Designing a minibinder against a PIG-L family deacetylase

The target is a PIG-L family deacetylase from Pseudomonadota: MSSRGDAWLLSPHCDDIAYSLAGRLLSGTERGPGVRLLTIFSQSRFAPYAPTLNTQAQISSWRQAEEARFCAALHLAHESLDLAEAPLRGYPDVDSLFIVDGVIPDDPALEHLEQQLRQRLAQARPARVYAPLGVGGHIDHLLTRRAAQRVFADICPLLLYEDLPYAGELSAGALAHQLARTARGLRPLLTPLADWLPEKLRHLAGYASQVAEKDLASVATHAHLIGGERVWTLG

The starting design is a 75-residue minibinder: MKYSDEEIRAMAKRFIKDQLEESGLGNNPDGLMALFDIFQTGDFEEYFRANGMEDPADAKRLANAVDSVLRQALR

Co-folded model of the target and the binder:
């Protein structure tokens, strides 16, 4: 369905697009029947605010349903790629899940994701791709960005969204410092949210298994700090 | 405040690693979720102040960072 060259939105986990791009979608800057959300690491065992869910199958299904409802509300095509999230892939400690200054480890998930993306590219060509910038250094965000760069760099423009809630949990100075270390030559594209912020927060709150009031407050504070919602291009 | 945001996050990650090792929990969904549940029920801002974090603002920042790192690691 992306044959008209619509955008592909790469979401490492269920909720990442709602966190980082809902405002851009709601404002109409990126909207249309062919916009496609691809949820990458949709196999999960984490649902902190749904304590009756306790198996991987239950949690993964619940979170994917939250993402599907978001996509339906915004008229996005949706597909889950069903890769396992990082804690299911045998990382030795919590430090290894976050790479801010260092080399992304050899993780078979990277080549698996590249293959999945190339299979979809063989069927349709996106006009542009959104992938996480990698603020916060979560390995799944970094792998998604790297796969997107490897697959799409010579195909179409790549836009790198500022990873919320991670970016919103940093001071302005700390965020600026991390942006400088995450990539060079970045140029920002700001989506002013003003009237759209309450609607973004309402949609984000629909991920009830994942999103608490403090997350909504953090996203709102960040939006006020920067004047909206931000993606980055490599200029 | 005595510590940068980067130092606070590094301290949070070290705390989580030490707690998993001390408790016999692993860096896997079961271990991380168990630690998350423990962290939700305790007053870890007060815990950090009582255990050598001299600046109360930094103790609060560290407690918030532990919560954030656990939730981010499990996402």
């Amino acid at each position: 369905m992306s044959s008209r060259g619509d955008a592909w939105l790469l979401s490492p986990h269920c909720d990442d697009i709602a966190y980082s791009l809902a405002g851009r979608l709601l404002s109409g800057t990126e909207r249309g029947p062919g916009v496609r959300l691809l949820t990458i690491f949709s196999q999960s065992r984490f649902a902190p605010y749904a304590p009756t869910l306790n198996t991987q199958a239950q949690i993964s299904s619940w979170r994917q349903a939250e993402e599907a409802r978001f996509c339906a509300a915004l008229h996005l095509a949706h597909e889950s790629l069903d890769l396992a999230e990082a804690p299911l892939r045998g990382y030795p400690d919590v430090d290894s899940l976050f790479i801010v200054d260092g080399v992304i480890p050899d993780d078979p998930a990277l080549e698996h994701l590249e293959q999945q993306l190339r299979q979809r590219l063989a069927q349709a060509r996106p006009a542009r791709v959104y992938a996480p910038l990698g603020v916060g250094g979560h390995i799944d965000h970094l792998l998604t960005r790297r796969a997107a760069q490897r697959v799409f760099a010579d195909i179409c423009p790549l836009l790198l969204y500022e990873d919320l809630p991670y970016a919103g949990e940093l001071s302005a100075g700390a965020l600026a410092h991390q942006l400088a270390r995450t990539a060079r030559g970045l140029r920002p594209l700001l989506t002013p949210l003003a009237d759209w912020l309450p609607e973004k927060l309402r949609h984000l709150a629909g991920y009830a298994s994942q999103v608490a009031e403090k997350d909504l407050a953090s996203v709102a504070t960040h939006a006020h700090l920067i004047g909206g919602e931000r993606v980055w291009t490599l200029g | 405040m005595k510590y940068s945001d980067e130092e606070i996050r590094a301290m949070a990650k070290r705390f989580i690693k030490d707690q998993l090792e001390e408790s016999g929990l692993g860096n896997n969904p079961d271990g991380l979720m168990a630690l998350f549940d423990i962290f939700q029920t305790g007053d870890f801002e007060e815990y950090f102040r009582a255990n050598g974090m001299e600046d109360p603002a930094d103790a609060k920042r560290l407690a918030n960072a532990v919560d954030s790192v656990l939730r981010q690691a499990l996402r």

All structures and binding outcomes here are computer predictions, not measurements.

Is a binder variant with R to H at position 9, P to A at 29 and L to Q at 32 a gain or a loss for binding, in your view? A large predicted loss, so the starting design remains the current lead. The binder's loop residue P29 rests against target R45, P87 and L88, while its R9 and L32 only graze the surface. Alanine may cover that patch less well, but the variant cannot be placed reliably on the target, so its contacts are unknown.

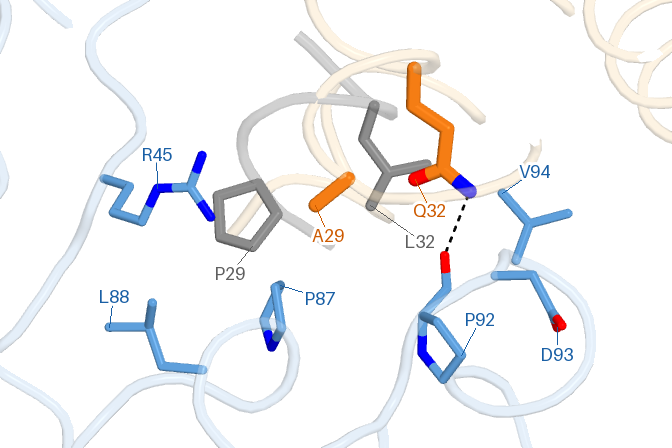
P to A at 29 and L to Q at 32 near target R45, P87 and L88, with old side chains gray, new ones orange and target residues blue. Each close-up shows one of several predicted models, with close polar atoms joined by dashes; a bond that most other predictions lack is treated as absent in the text.

Does V to A at position 69, with A to S at 73, reduce the binder's affinity? Yes, predicted affinity decreases. Both sit in binder helix 4, where V69 brushes target V94 and F98, and A73 lies against that same F98. No dependable pose emerges, but removing carbon and adding a hydroxyl plausibly suit this greasy patch poorly.

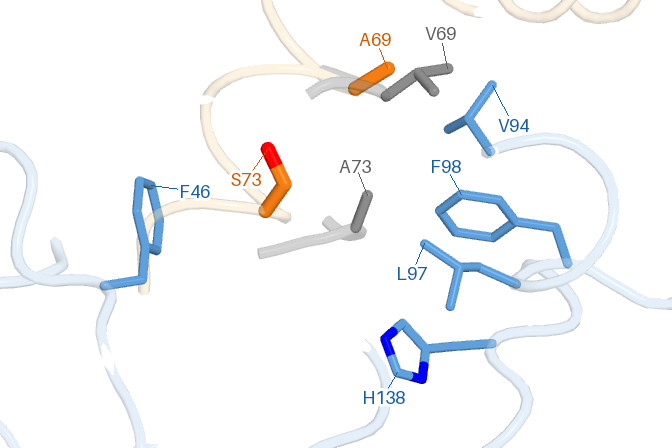
V to A at 69 and A to S at 73, overlaid on the earlier pose, near target V94 and F98.

Will D to E at position 67 and A to I at 73 let the binder engage the target more strongly? No, far less strongly, by prediction. In the current lead, D67 forms a salt bridge with target K214. Glutamate keeps the charge, so crowding of target F98 by isoleucine is a reasonable suspect, though there is no trustworthy structure to check.

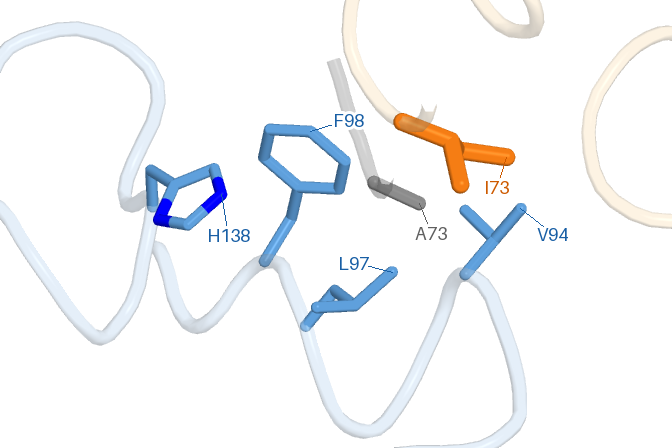
A to I at 73 beside target V94, L97, F98 and H138.

What do N to L at position 28, R to V at 71 and A to V at 73 do to complex formation? It is predicted to be strongly disfavoured, with no clear binding mode. The binder's loop residue N28 hardly meets the target, but its R71 pairs with target D215. Valine cannot make that salt bridge, and at 73 it adds bulk beside target F98.

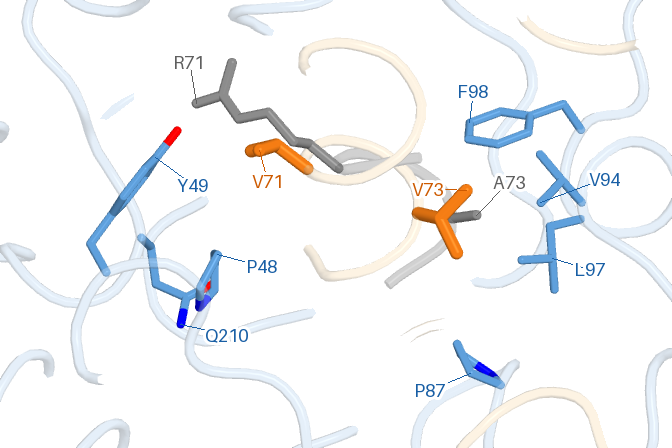
R to V at 71 and A to V at 73 near target Y49, F98 and Q210.

Would you call L to V at position 32, M to I at 33 and D to Y at 67 a gain or a loss? A loss, as modelled. In binder helix 2, V32 makes no lasting contact and I33 gives up methionine's packing against target F46. Binder Y67 hydrogen bonds to target Y49 and D215 but forfeits the salt bridge to K214. The whole binder also shifts, which makes blame hard to assign.

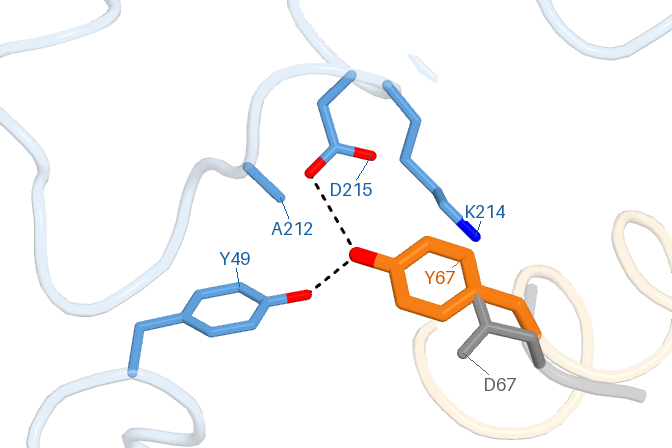
D to Y at 67 among target Y49, K214 and D215.

Does affinity fall with E to D at position 6, N to H at 28 and R to Y at 75? Yes, computed affinity falls sharply, and the binder's placement becomes uncertain. Its E6 and N28 have little contact to lose, whereas its terminal R75 forms a salt bridge with target D15. Losing that positive charge is a likely cost.

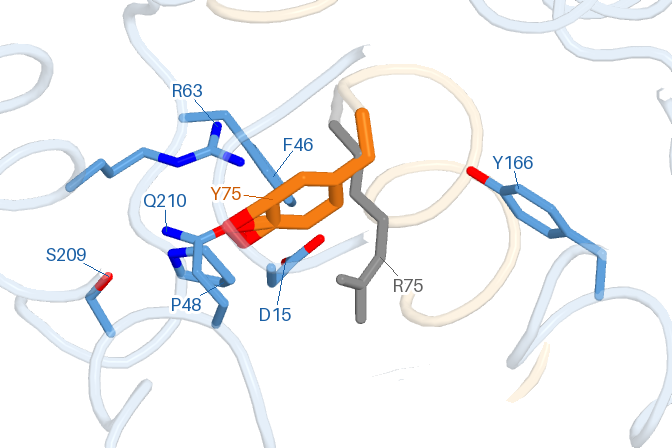
R to Y at 75 near target D15, F46 and Y166.

Will R to Y at position 9, R to E at 71 and L to M at 74 strengthen engagement? No, it is expected to be much weaker. The new contacts are unresolved, but glutamate puts a negative charge where binder R71 pairs with the negative target D215, suggesting repulsion. Methionine may also disturb the fit of binder L74 against target F46.

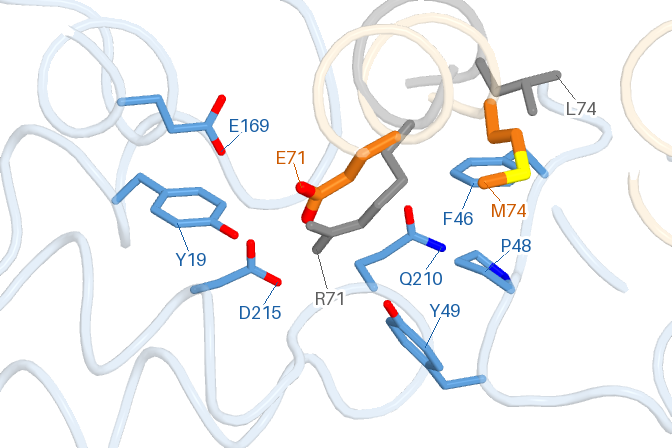
R to E at 71 and L to M at 74, overlaid on the earlier pose, near target F46 and D215.

How does complex formation respond to F to L at position 36, Q to H at 72 and R to K at 75? It is predicted to be disfavoured. In the current lead, F36 touches target P48, Q72 lies against target F98 and Y166 and hydrogen bonds to E169, and R75 pairs with target D15. With all three altered and no credible pose, the cause stays open.

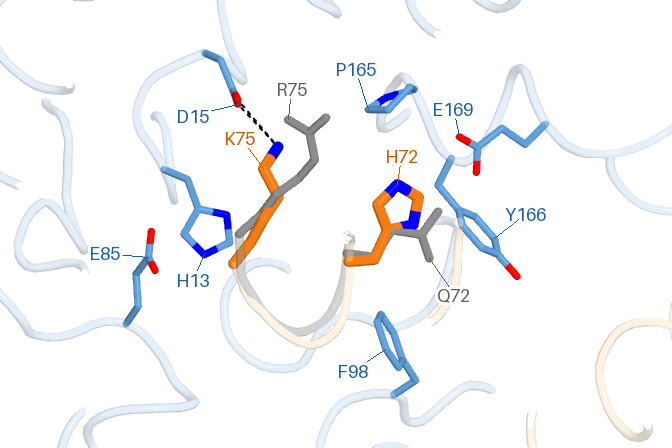
Q to H at 72 and R to K at 75 near target D15, Y166 and E169.

Is D to S at position 5, with S to K at 68, a gain or a loss? A predicted loss. Binder D5, in helix 1, hydrogen bonds to target S171, and binder S68, in helix 4, to target E169. Lysine could in principle pair with that glutamate, but the variant has no reliable pose to show what happens to either bond.

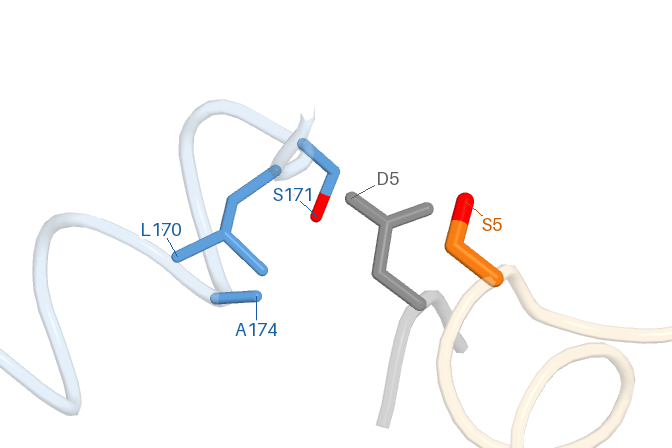
D to S at 5 beside target L170, S171 and A174.

Do K to R at position 13, R to K at 71 and Q to H at 72 reduce affinity? No, predicted affinity rises greatly, and this variant becomes the current lead. In helix 1, R13 forms a salt bridge with target D95, which lysine only leaned on, and adds packing against V94. Binder K71 keeps the bridge to target D215, gains contact with F46 and a hydrogen bond to Y49, and no longer sits close to the like charge of K214.

Binder H72 settles against target P165 and Y166, giving up glutamine's contacts with F98 and E169. Better charge pairing and packing probably both help, but no single change can take the credit.

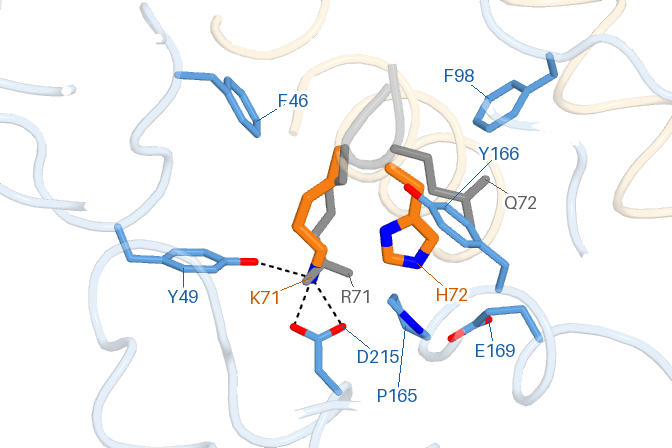
R to K at 71 and Q to H at 72 among target Y49, P165, Y166 and D215.

Will F to Y at position 36, S to T at 68 and L to P at 74 make the binder hold on more strongly? No, far less strongly in the prediction, which finds no convincing pose. Binder L74 nestles against target F46 and P87. Proline would shrink that contact and could distort the end of helix 4, making it a likelier culprit than the two milder changes.

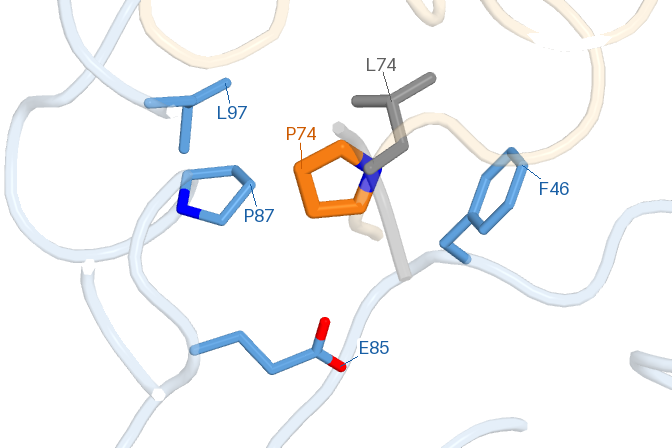
L to P at 74, overlaid on the earlier pose, near target F46 and P87.

What would you predict for D to E at position 67, H to Y at 72 and R to W at 75? Complex formation is computed to be heavily disfavoured. Binder E67 keeps the bridge to target K214, and Y72 packs broadly. Tryptophan, however, loses arginine's salt bridges to target D15 and D16, although it hydrogen bonds to D15. Aromatic bulk seems a poor substitute for charge at this acidic site.

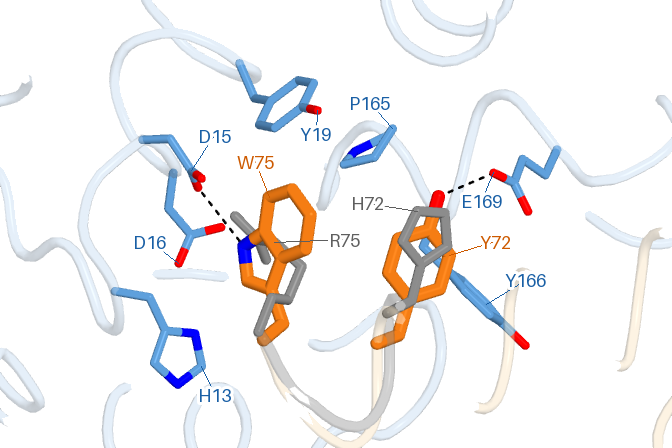
H to Y at 72 and R to W at 75 near target D15, D16 and Y166.

Do you expect a gain or a loss from D to Q at position 30 and V to L at 69? A large loss is predicted. Binder L69 reaches target F98 as well as V94, but neutral Q30 drops the loop's salt bridge to target R45. Binder K71 also loses its hydrogen bond to target Y49. These polar losses may outweigh the added packing.

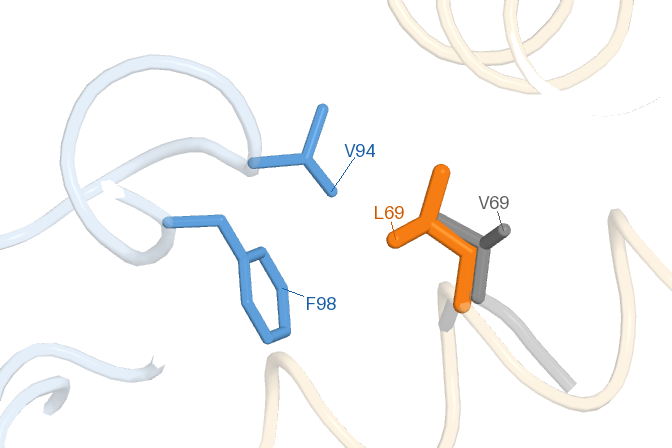
V to L at 69 beside target V94 and F98.

Does L to Q at position 32, with N to D at 64, lower affinity? Yes, modelled affinity drops steeply. Binder L32 lies against target D93, while N64 in binder helix 4 has no stable partner. Glutamine may weaken that packing, but without a firm pose the contacts do not explain so large a drop.

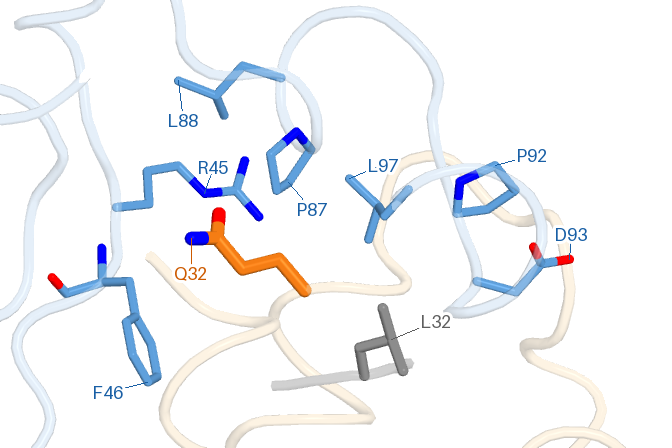
L to Q at 32, overlaid on the earlier pose, near target P87 and D93.

Will D to W at position 67 and K to I at 71 give stronger engagement? No, predicted engagement is far weaker. Binder W67 merely skims target K214, and I71 touches target F46 and P48 but cannot bond to Y49 or D215. Two salt bridges disappear, and hydrophobic contact apparently does not compensate.

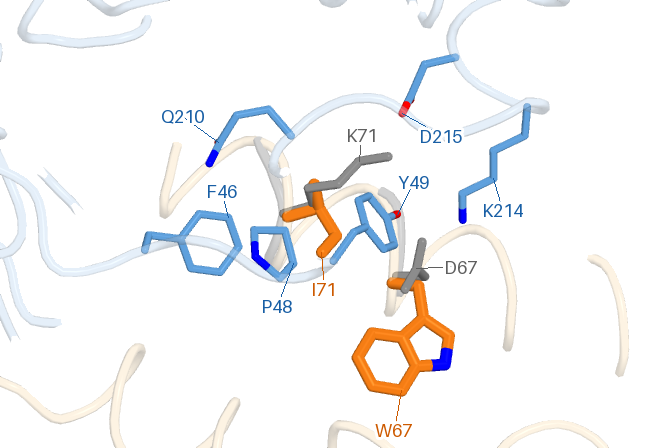
D to W at 67 and K to I at 71 near target Y49, K214 and D215.

How do E to D at position 6, K to H at 71 and L to V at 74 affect complex formation? It is predicted to be strongly disfavoured, with the pose left in doubt. All three side chains get shorter, so they may fall short of their target partners: S171 for position 6, Y49 and D215 for 71, and F46 and P87 for 74.

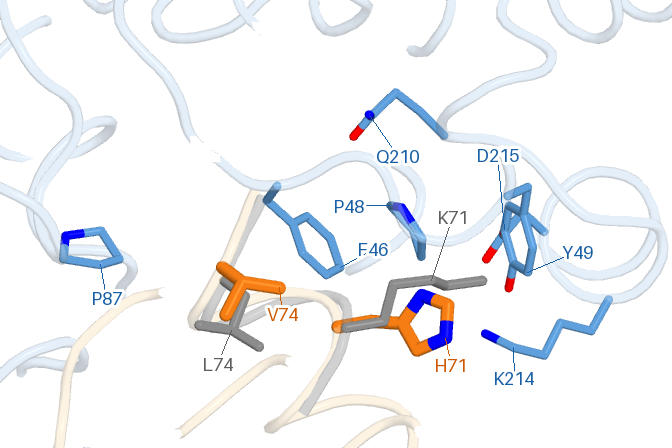
K to H at 71 and L to V at 74 near target F46, P87 and D215.

Is S to N at position 68, with R to Q at 75, a gain or a loss? A computed loss. Binder N68 gains a hydrogen bond to target K214, but Q75, though still touching target H13, loses the salt bridges to D15 and D16. This again suggests that the acidic pair needs a positive partner.

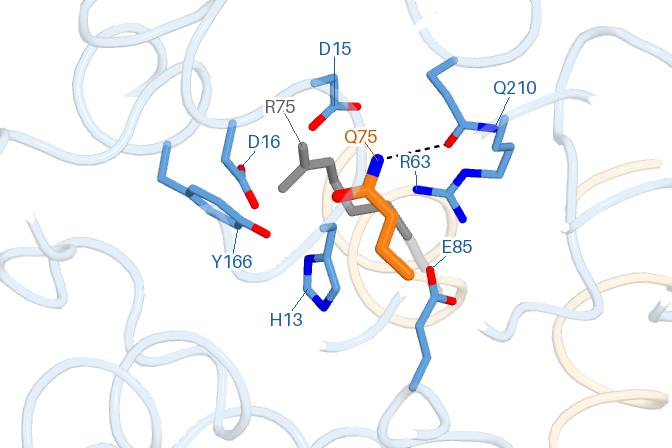
R to Q at 75 near target H13, D15 and D16.

Do F to Y at position 36 and K to R at 71 reduce affinity? No, predicted affinity increases, and both changes are kept. Binder Y36 lies against target F46 and P48, as phenylalanine does. Binder R71 retains lysine's partners and adds target P48 and a hydrogen bond to the Q210 backbone, despite nearing the positive K214. Binder H72 also gains hydrogen bonds to target E169 and D215. This richer network may explain the gain, though neither change is tested alone.

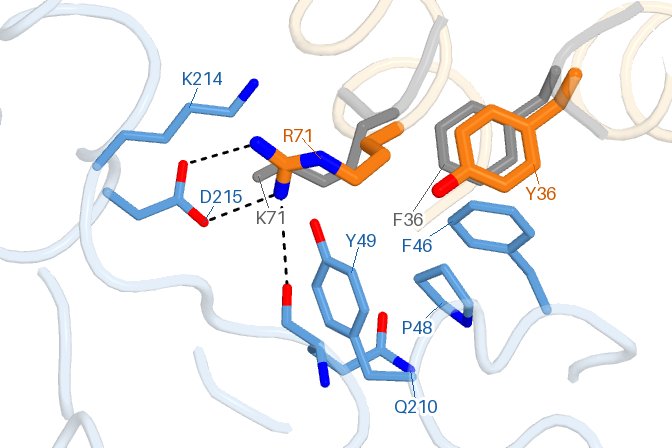
F to Y at 36 and K to R at 71 among target F46, P48, Q210 and D215.

That variant is the best overall, with far better predicted binding than the start. Since position 71 returns to arginine, its net changes are K to R at 13, F to Y at 36 and Q to H at 72.

Its sequence is: MKYSDEEIRAMARRFIKDQLEESGLGNNPDGLMALYDIFQTGDFEEYFRANGMEDPADAKRLANAVDSVLRHALR

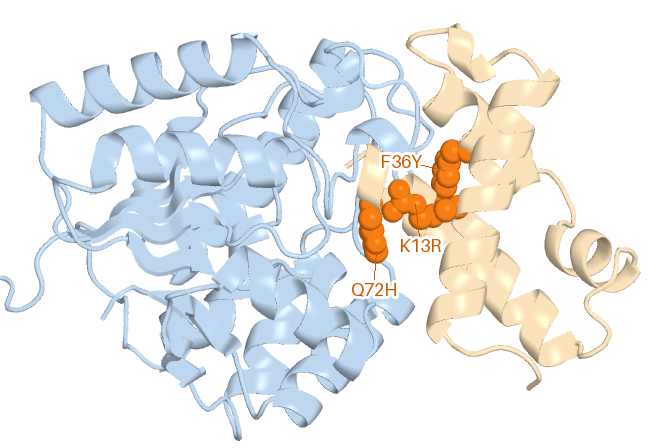
The final complex, with the target pale blue, the binder pale orange and side chains that differ from the start as orange spheres.

The predictions favour a binder whose helix 4 and tail match the target's charges. They favour arginine at 75 for target D15 and D16, a long positive side chain at 71 for target D215 and Y49, and an acid at 67 for target K214. Further out, arginine at 13 pairs with target D95 and aspartate at 30 with target R45.

Between these charges, they favour close packing: histidine at 72 against target P165 and Y166, a small alanine at 73 against target F98, leucine at 74 against target F46 and P87, and an aromatic ring at 36 over target F46 and P48. Variants that remove or reverse the paired charges, enlarge position 73 or put proline at 74 all fare worse, even where new contacts appear. Because every variant combines changes, these preferences remain inferences about each position.